# Variants of an antibody Fv against collagen VII

The starting design was an antibody Fv modelled against a fibronectin type-III domain of the human collagen alpha-1(VII) chain. Its light chain lay along a target strand, while its heavy chain reached the neighbouring loops.

Target: ALGTLHVVQRGEHSLRLRWEPVPRAQGFLLHWQPEGGQEQSRVLGPELSSYHLDGLEPATQYRVRLSVLGPAGEGPSAEVTARTESPRV

Starting design: VH: EVQLVQSGAEVKKPGSSVKVSCKASGGTFSDYFISWVRQAPGQGLEWMGVISPGDGETNYAQKFQGRVTITADESTSTAYMELSSLRSEDTAVYYCARSGYRYGALDYWGQGTLVTVSS VL: NFMLTQPHSVSESPGKTVTISCTRSSGSISIVDVQWYQQRPGSAPTTVIYEDDKRPSGVPDRFSGSIDSSSNSASLTISGLKTEDEADYYCQSYDYKAVTGVFGGGTKLTVL

Here is the predicted structure of the unmutated complex.
Amino acid sequence: ALGTLHVVQRGEHSLRLRWEPVPRAQGFLLHWQPEGGQEQSRVLGPELSSYHLDGLEPATQYRVRLSVLGPAGEGPSAEVTARTESPRV
Amino acid sequence: EVQLVQSGAEVKKPGSSVKVSCKASGGTFSDYFISWVRQAPGQGLEWMGVISPGDGETNYAQKFQGRVTITADESTSTAYMELSSLRSEDTAVYYCARSGYRYGALDYWGQGTLVTVSS
Amino acid sequence: NFMLTQPHSVSESPGKTVTISCTRSSGSISIVDVQWYQQRPGSAPTTVIYEDDKRPSGVPDRFSGSIDSSSNSASLTISGLKTEDEADYYCQSYDYKAVTGVFGGGTKLTVL
Repeated sequence: ALGTLHVVQRGEHSLRLRWEPVPRAQGFLLHWQPEGGQEQSRVLGPELSSYHLDGLEPATQYRVRLSVLGPAGEGPSAEVTARTESPRV
Repeated sequence: EVQLVQSGAEVKKPGSSVKVSCKASGGTFSDYFISWVRQAPGQGLEWMGVISPGDGETNYAQKFQGRVTITADESTSTAYMELSSLRSEDTAVYYCARSGYRYGALDYWGQGTLVTVSS
Repeated sequence: NFMLTQPHSVSESPGKTVTISCTRSSGSISIVDVQWYQQRPGSAPTTVIYEDDKRPSGVPDRFSGSIDSSSNSASLTISGLKTEDEADYYCQSYDYKAVTGVFGGGTKLTVL
């Protein structure tokens, strides 16, 4: 089963994600959506328990959801909200 | 080194069934996925289905649902594909191929098994 | 379910560059990795590109892969064409919702 999704580092254009390894996962489906914007998605390999999500807008709140992929497709999920860092002045 | 060796060519009559074997060596059989892909003469590659040998879970392309059965025997490291109710358009080379994860590249391929369906 | 559409054939002279396209009919091309396979007559396919743009060991660096989100397509580019590159090429990806693999229709590359 999928545990908690953590944001362990925030950059201006990135979020570093971490979760407990999921034995027998066939992959993961990552969704991220900026406040007021469009959702994007990416299938990730089953061996991963962390991911560097980049290409993000600065100073922006993102809703990030990770689902385990199994034989029937998308299964249990976890979600976290985090804001990317502001540009330095 | 990973190797996939398939059973020999077969000639079948319409309406019958064929079962092709795919014996894997190298690596841990239960750790990867075996897909079956066919290619009719002069045609492209067509994905048929996949099995996870560790748990026996299968997924089939809709076109073959109801006619194809994919199985695996961990003790012999062998996957099988059975296609029933054969028709002449099922004449093709049938390949097994391995991937390290469900949505990954088919990184090792068997040599192919020609199945000819004719009256 | 979605389709991957490739040109039926392409040709080009030795030393030149060719690009083979692979267009996804619905859903984003970027969601699931795209692979490219080379198949010579009488042989099983072999991987030339995986994970969109990576080359397996032994595949020359004149083979490259790319993704274009605006046209919803993947491309295989072969530079410095050699006669040995004459083969059929297939793109491939997966439908994670149906849990199935999908091949493009294939492209015959002729090196004249």

All structures and outcomes here were predicted computationally, and none was tested by experiment. Numbering runs sequentially along each chain.

Light-chain I31 paired backbone to backbone with target V43, against which light-chain V32 and Y96 and heavy-chain Y103 also packed. Target R42 formed salt bridges with light-chain D33 and D52 and a hydrogen bond with the backbone of light-chain S30. The heavy chain also met target Q26, G45, P46, L69 and P71. This was the first working design, and each set of edits was made on the best design up to that point.

## Heavy-chain F33→R and light-chain I31→L

Heavy-chain F33 had rested against target Q26, and light-chain I31 had paired with target V43. The resulting binder was predicted to be far looser than the working design. It could not be placed reliably. Losing isoleucine's beta branch, which favors an extended backbone, may have disturbed the pairing, though the new arginine could also have been responsible.

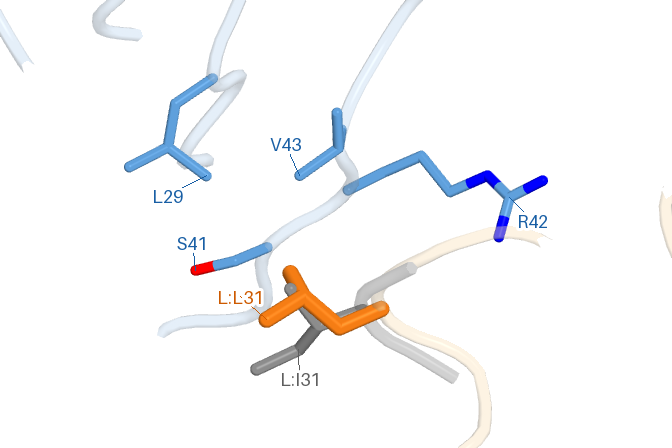
Light-chain I31→L near target S41, R42 and V43, with the old side chain gray, the new one orange and target residues blue. Here and below, any dashes link polar atoms that lie close in one sampled model; a bond that most other predictions lack is treated as absent in the text.

## Heavy-chain Y101→L and Y103→T

Heavy-chain Y101 had covered target G45 and P46, and Y103 had covered target V43 and L69. Introducing both edits sharply lowered predicted affinity. No dependable pose emerged. Threonine was probably too short to replace the ring at 103, but its effect was not isolated.

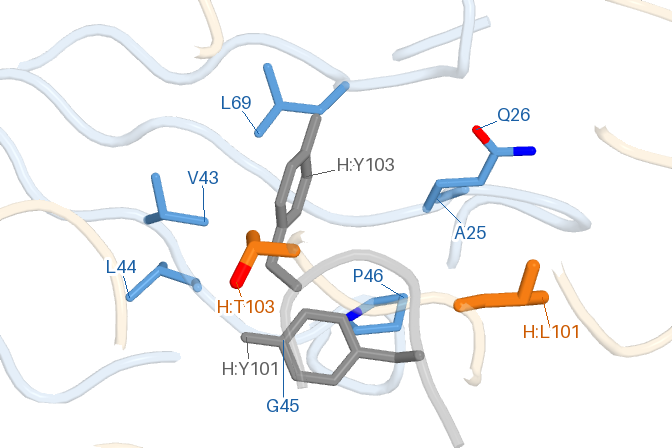
Heavy-chain Y101→L and Y103→T beside target V43, G45, P46 and L69.

## Light-chain V32→E and D33→W

Light-chain V32 had touched target V43, while D33 had formed a salt bridge with target R42. With these edits present, the modelled hold loosened greatly. The binder's position became uncertain. A carboxylate beside a nonpolar valine, or a bulky indole beside the arginine, could each have disrupted the fit.

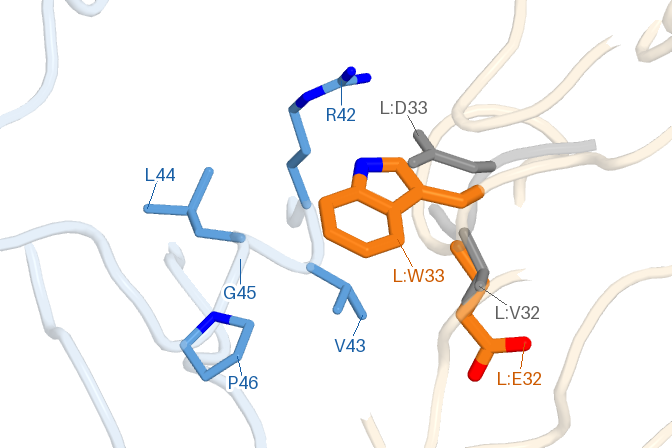
Light-chain V32→E and D33→W along target R42, V43 and L44.

## Heavy-chain R102→D

Heavy-chain R102 had lain against target Q26 and hydrogen-bonded to it. As for aspartate here, predicted binding was much looser. The complex had no convincing arrangement. This lone edit showed that the position mattered, plausibly because aspartate lacks arginine's reach and reverses its charge.

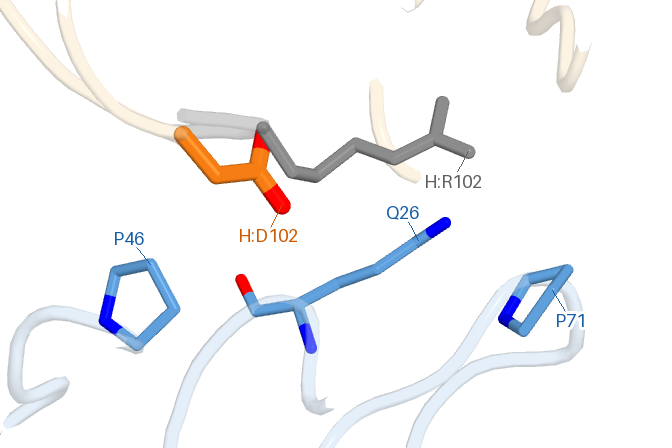
Heavy-chain R102→D among target Q26, P46 and P71.

## Heavy-chain F33→T and E57→W

Heavy-chain F33 had contacted target Q26, and E57 had leaned on target P71. This pair gave a far weaker predicted binder than the working design. New contacts could not be assigned. Removing one ring may have cost packing, or adding a larger one may have crowded the target loop.

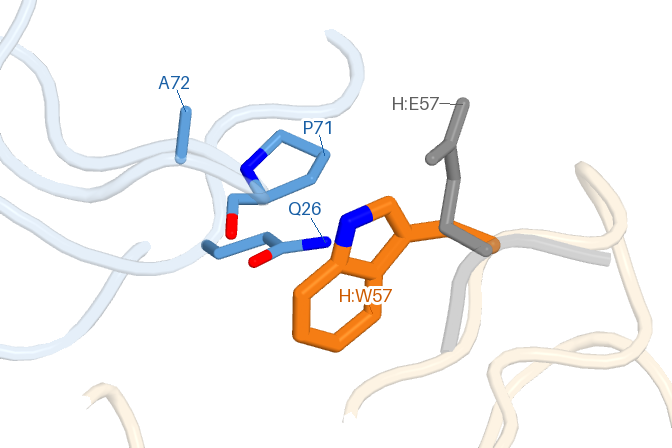
Heavy-chain E57→W laid onto the working design's pose, near target Q26, P71 and A72.

## Heavy-chain Y101→P and light-chain I31→E

Heavy-chain Y101 had sat over target G45 and P46, and light-chain I31 had bonded to the target V43 backbone. Introducing proline and glutamate cut the expected affinity severely. The pose was unresolved. Proline may have distorted CDR-H3, while glutamate may have suited the nonpolar surface around target V43 poorly.

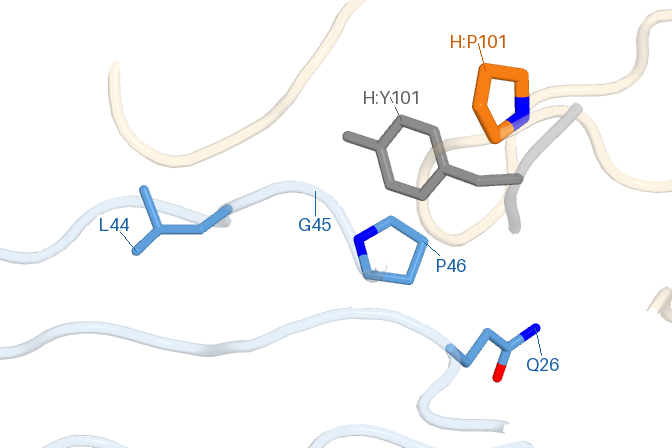
Heavy-chain Y101→P next to target L44, G45 and P46.

## Light-chain V99→L

Light-chain V99, in CDR-L3, had only grazed target P71, A72 and G73. With leucine present, the predicted hold tightened greatly. L99 packed against target A72 and G73, suggesting that its extra length closed a gap over these small residues. The edit was carried forward into the working design.

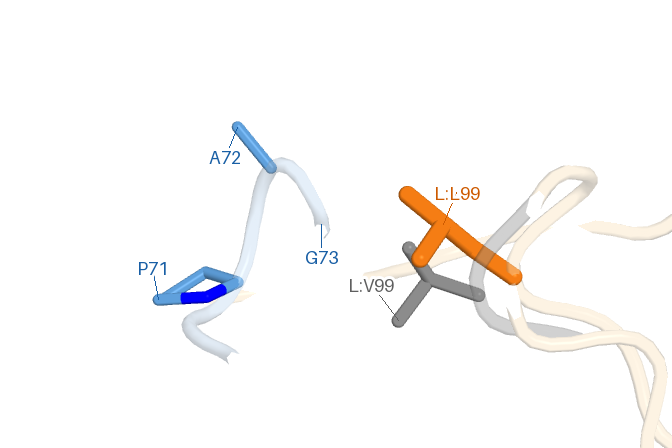
Light-chain V99→L facing target P71, A72 and G73.

## Heavy-chain E57→G and light-chain D33→A

Heavy-chain E57 had met target P71, and light-chain D33 had paired its charge with target R42. For this combination, predicted binding was tighter, and both edits joined the working design.

Heavy-chain G57 made no lasting contact, light-chain A33 just brushed target R42, and the pose shifted. Heavy-chain R102 now packed against target P46 and hydrogen-bonded through its backbone to target E47. Heavy-chain Y101 traded its contacts with target L44 and G45 for E47, and heavy-chain F33 left target Q26. Trimming the side chains may have let the Fv settle toward the P46 and E47 loop, although neither edit could be credited alone.

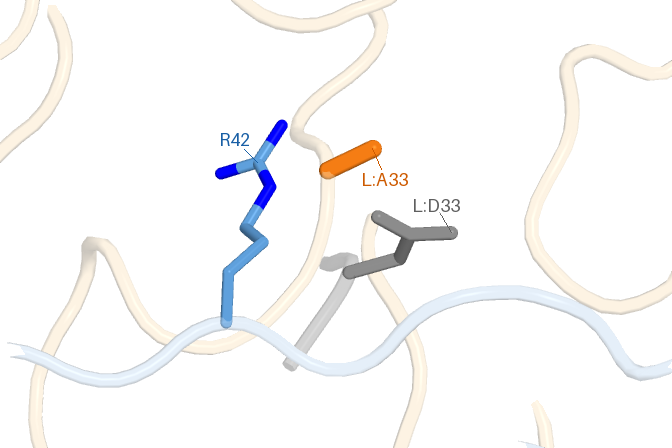
Light-chain D33→A beside target R42.

## Heavy-chain Y101→R and light-chain V32→Y

Heavy-chain Y101 had rested on target E47, and light-chain V32 on target V43. The resulting binder was computed to be far looser than the working design. No trustworthy placement was found. Arginine might seem a good partner for glutamate, but it may have unsettled CDR-H3, or tyrosine may have overfilled valine's space.

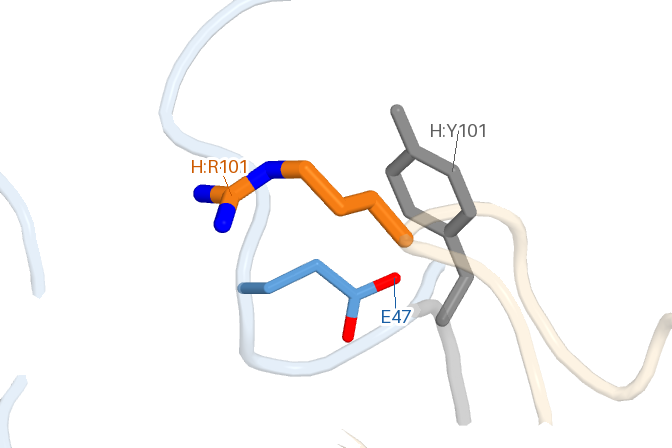
Heavy-chain Y101→R laid onto the working design's pose, beside target E47.

## Heavy-chain R102→K and light-chain I31→V

Heavy-chain R102 had engaged target P46 and E47. Light-chain I31 had packed along target S41, R42 and V43 while keeping its backbone pairing. Introducing these two conservative edits lowered predicted affinity steeply. The binding geometry was unclear. Charge and beta branching were both preserved, so exact size or shape probably mattered at one or both positions.

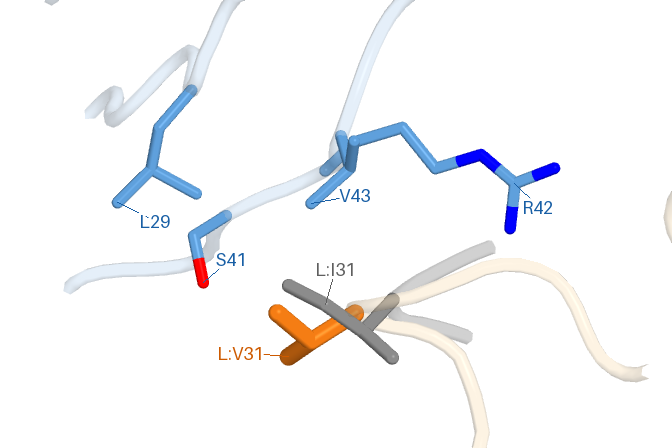
Light-chain I31→V near target L29, S41, R42 and V43.

## Heavy-chain R102→W and light-chain L99→V

Heavy-chain R102 had held target P46 and E47, whereas light-chain L99 had only skimmed target Q26 since the shift. With tryptophan and valine present, the modelled hold loosened greatly.

The pose moved again. Heavy-chain W102 hydrogen-bonded to target Q26 and packed against it and P71, while light-chain V99 lightly touched target G70 through G73. Heavy-chain Y101 returned from target E47 to P46, and heavy-chain Y103 exchanged target L44 and G45 for L69. This resembled the starting arrangement, suggesting that the indole's contacts did not repay the lost grip on the loop.

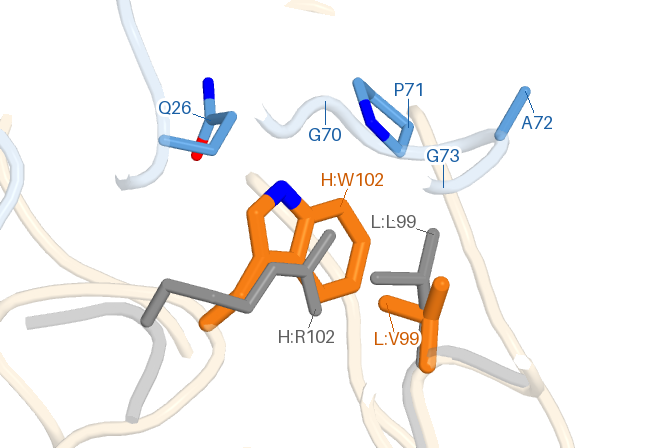
Heavy-chain R102→W and light-chain L99→V near target Q26 and G70 through G73, with the previous binder laid onto the new pose.

## Heavy-chain R102→W and Y103→W

Heavy-chain R102 had contacted target P46 and E47, and Y103 had stretched across target V43, L44 and G45. As for the double tryptophan design, it was predicted to bind far more loosely. It had no reliable pose. Adjacent indoles may have been too bulky where CDR-H3 approached the target closely.

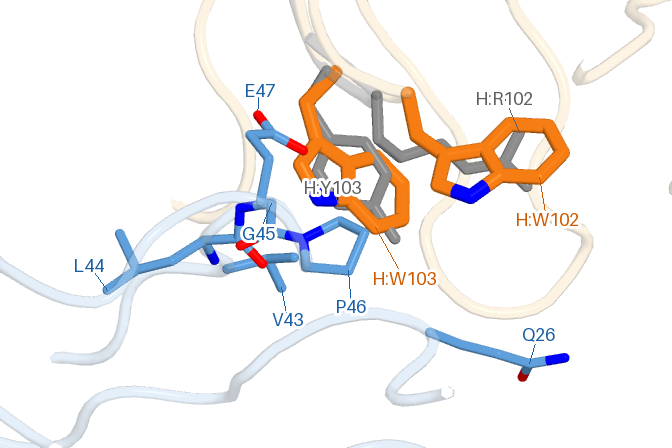
Heavy-chain R102→W and Y103→W laid onto the working design's pose, along target V43 through E47.

## Heavy-chain Y101→R and Y103→H

Heavy-chain Y101 had touched target E47, and Y103 had covered target V43 through G45. These edits produced a much weaker predicted binder than the working design. Its contacts could not be determined. The smaller, more polar histidine may have covered the strand poorly, though arginine at 101 again could have contributed.

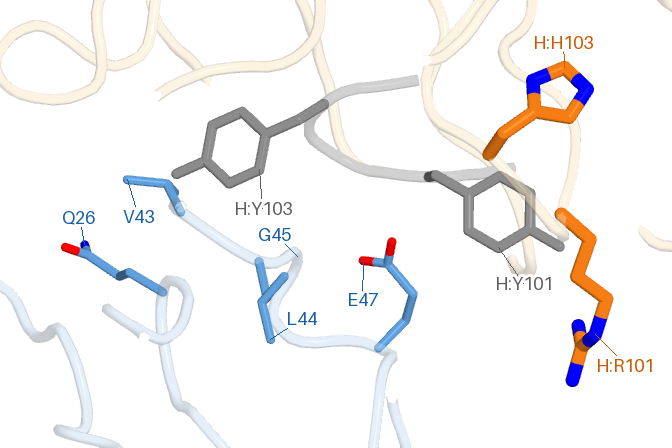
Heavy-chain Y101→R and Y103→H laid onto the working design's pose, near target V43, L44, G45 and E47.

## Light-chain I31→T and V32→A

Both light-chain residues had packed against target V43, with I31 also reaching target S41 and R42. Introducing threonine and alanine greatly reduced computed affinity. The Fv's placement was doubtful. Both edits removed nonpolar surface, probably leaving the backbone pairing with less support.

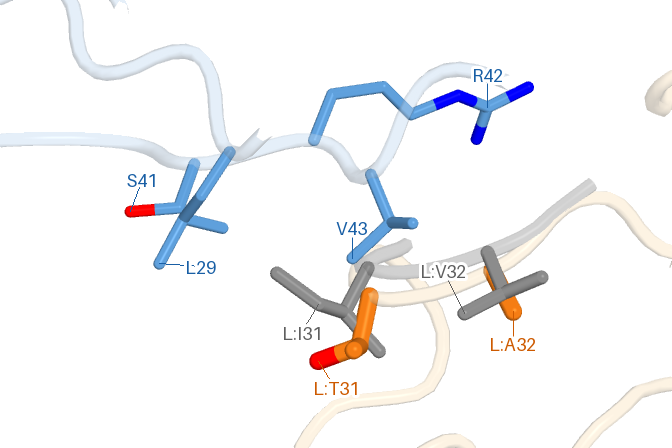
Light-chain I31→T and V32→A laid onto the working design's pose, beside target S41, R42 and V43.

## Heavy-chain G57→D and Y101→S

Heavy-chain G57 had lacked a consistent partner, and Y101 had lain against target E47. With aspartate and serine present, the predicted hold tightened, and both were kept. D57 likewise made no stable contact, and S101 only grazed target E47. The contacts did not explain the gain, though they suggested that this pose needed no ring at 101.

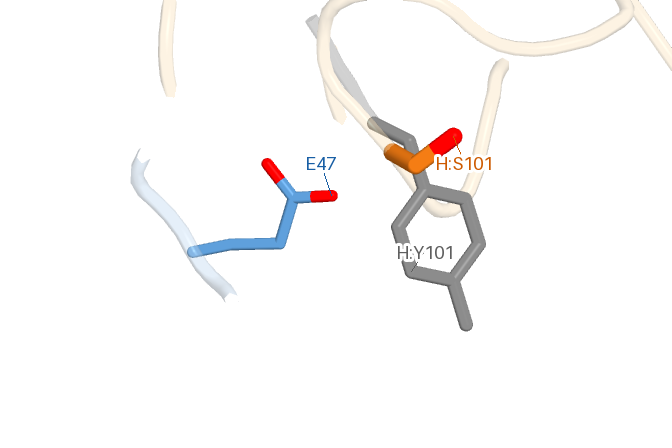
Heavy-chain Y101→S next to target E47.

## The resulting design and the target's preferences

The best design overall carried heavy-chain E57→D and Y101→S with light-chain D33→A and V99→L. It was predicted to bind far more tightly than the start, through a confidently modelled interface.

Final design: VH: EVQLVQSGAEVKKPGSSVKVSCKASGGTFSDYFISWVRQAPGQGLEWMGVISPGDGDTNYAQKFQGRVTITADESTSTAYMELSSLRSEDTAVYYCARSGSRYGALDYWGQGTLVTVSS VL: NFMLTQPHSVSESPGKTVTISCTRSSGSISIVAVQWYQQRPGSAPTTVIYEDDKRPSGVPDRFSGSIDSSSNSASLTISGLKTEDEADYYCQSYDYKALTGVFGGGTKLTVL

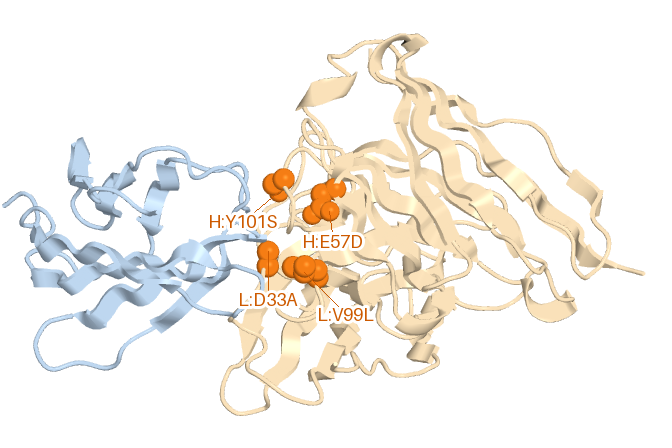
The whole final complex, with the target pale blue, the binder pale orange and side chains that differ from the start as orange spheres.

The predictions favored a close nonpolar fit around target V43. Light-chain I31 supplied backbone pairing and packing, V32 a compact hydrophobic side chain, and Y96 a ring spanning target V43 and L69. Target R42 was held by acidic light-chain D52 and the backbone of light-chain S30, so the salt bridge from light-chain position 33 was dispensable. Leucine was preferred to valine at light-chain 99, where it finally packed against target Q26.

On the heavy chain, the predictions favored arginine at 102, against target P46 and backbone-bonded to E47, and tyrosine at 103, covering target V43 through G45 and hydrogen-bonding to the Q26 backbone. Heavy-chain F33 added a ring against target E47, while heavy-chain 57 and 101 accepted small polar residues.

The predictions argued most directly against aspartate at heavy-chain 102. Every design that replaced light-chain I31 or V32, or heavy-chain F33, R102 or Y103, fared far worse, even with conservative substitutions. Nearly all those edits came in pairs, so individual blame remained uncertain, but the favored course was to preserve that core and vary its edges.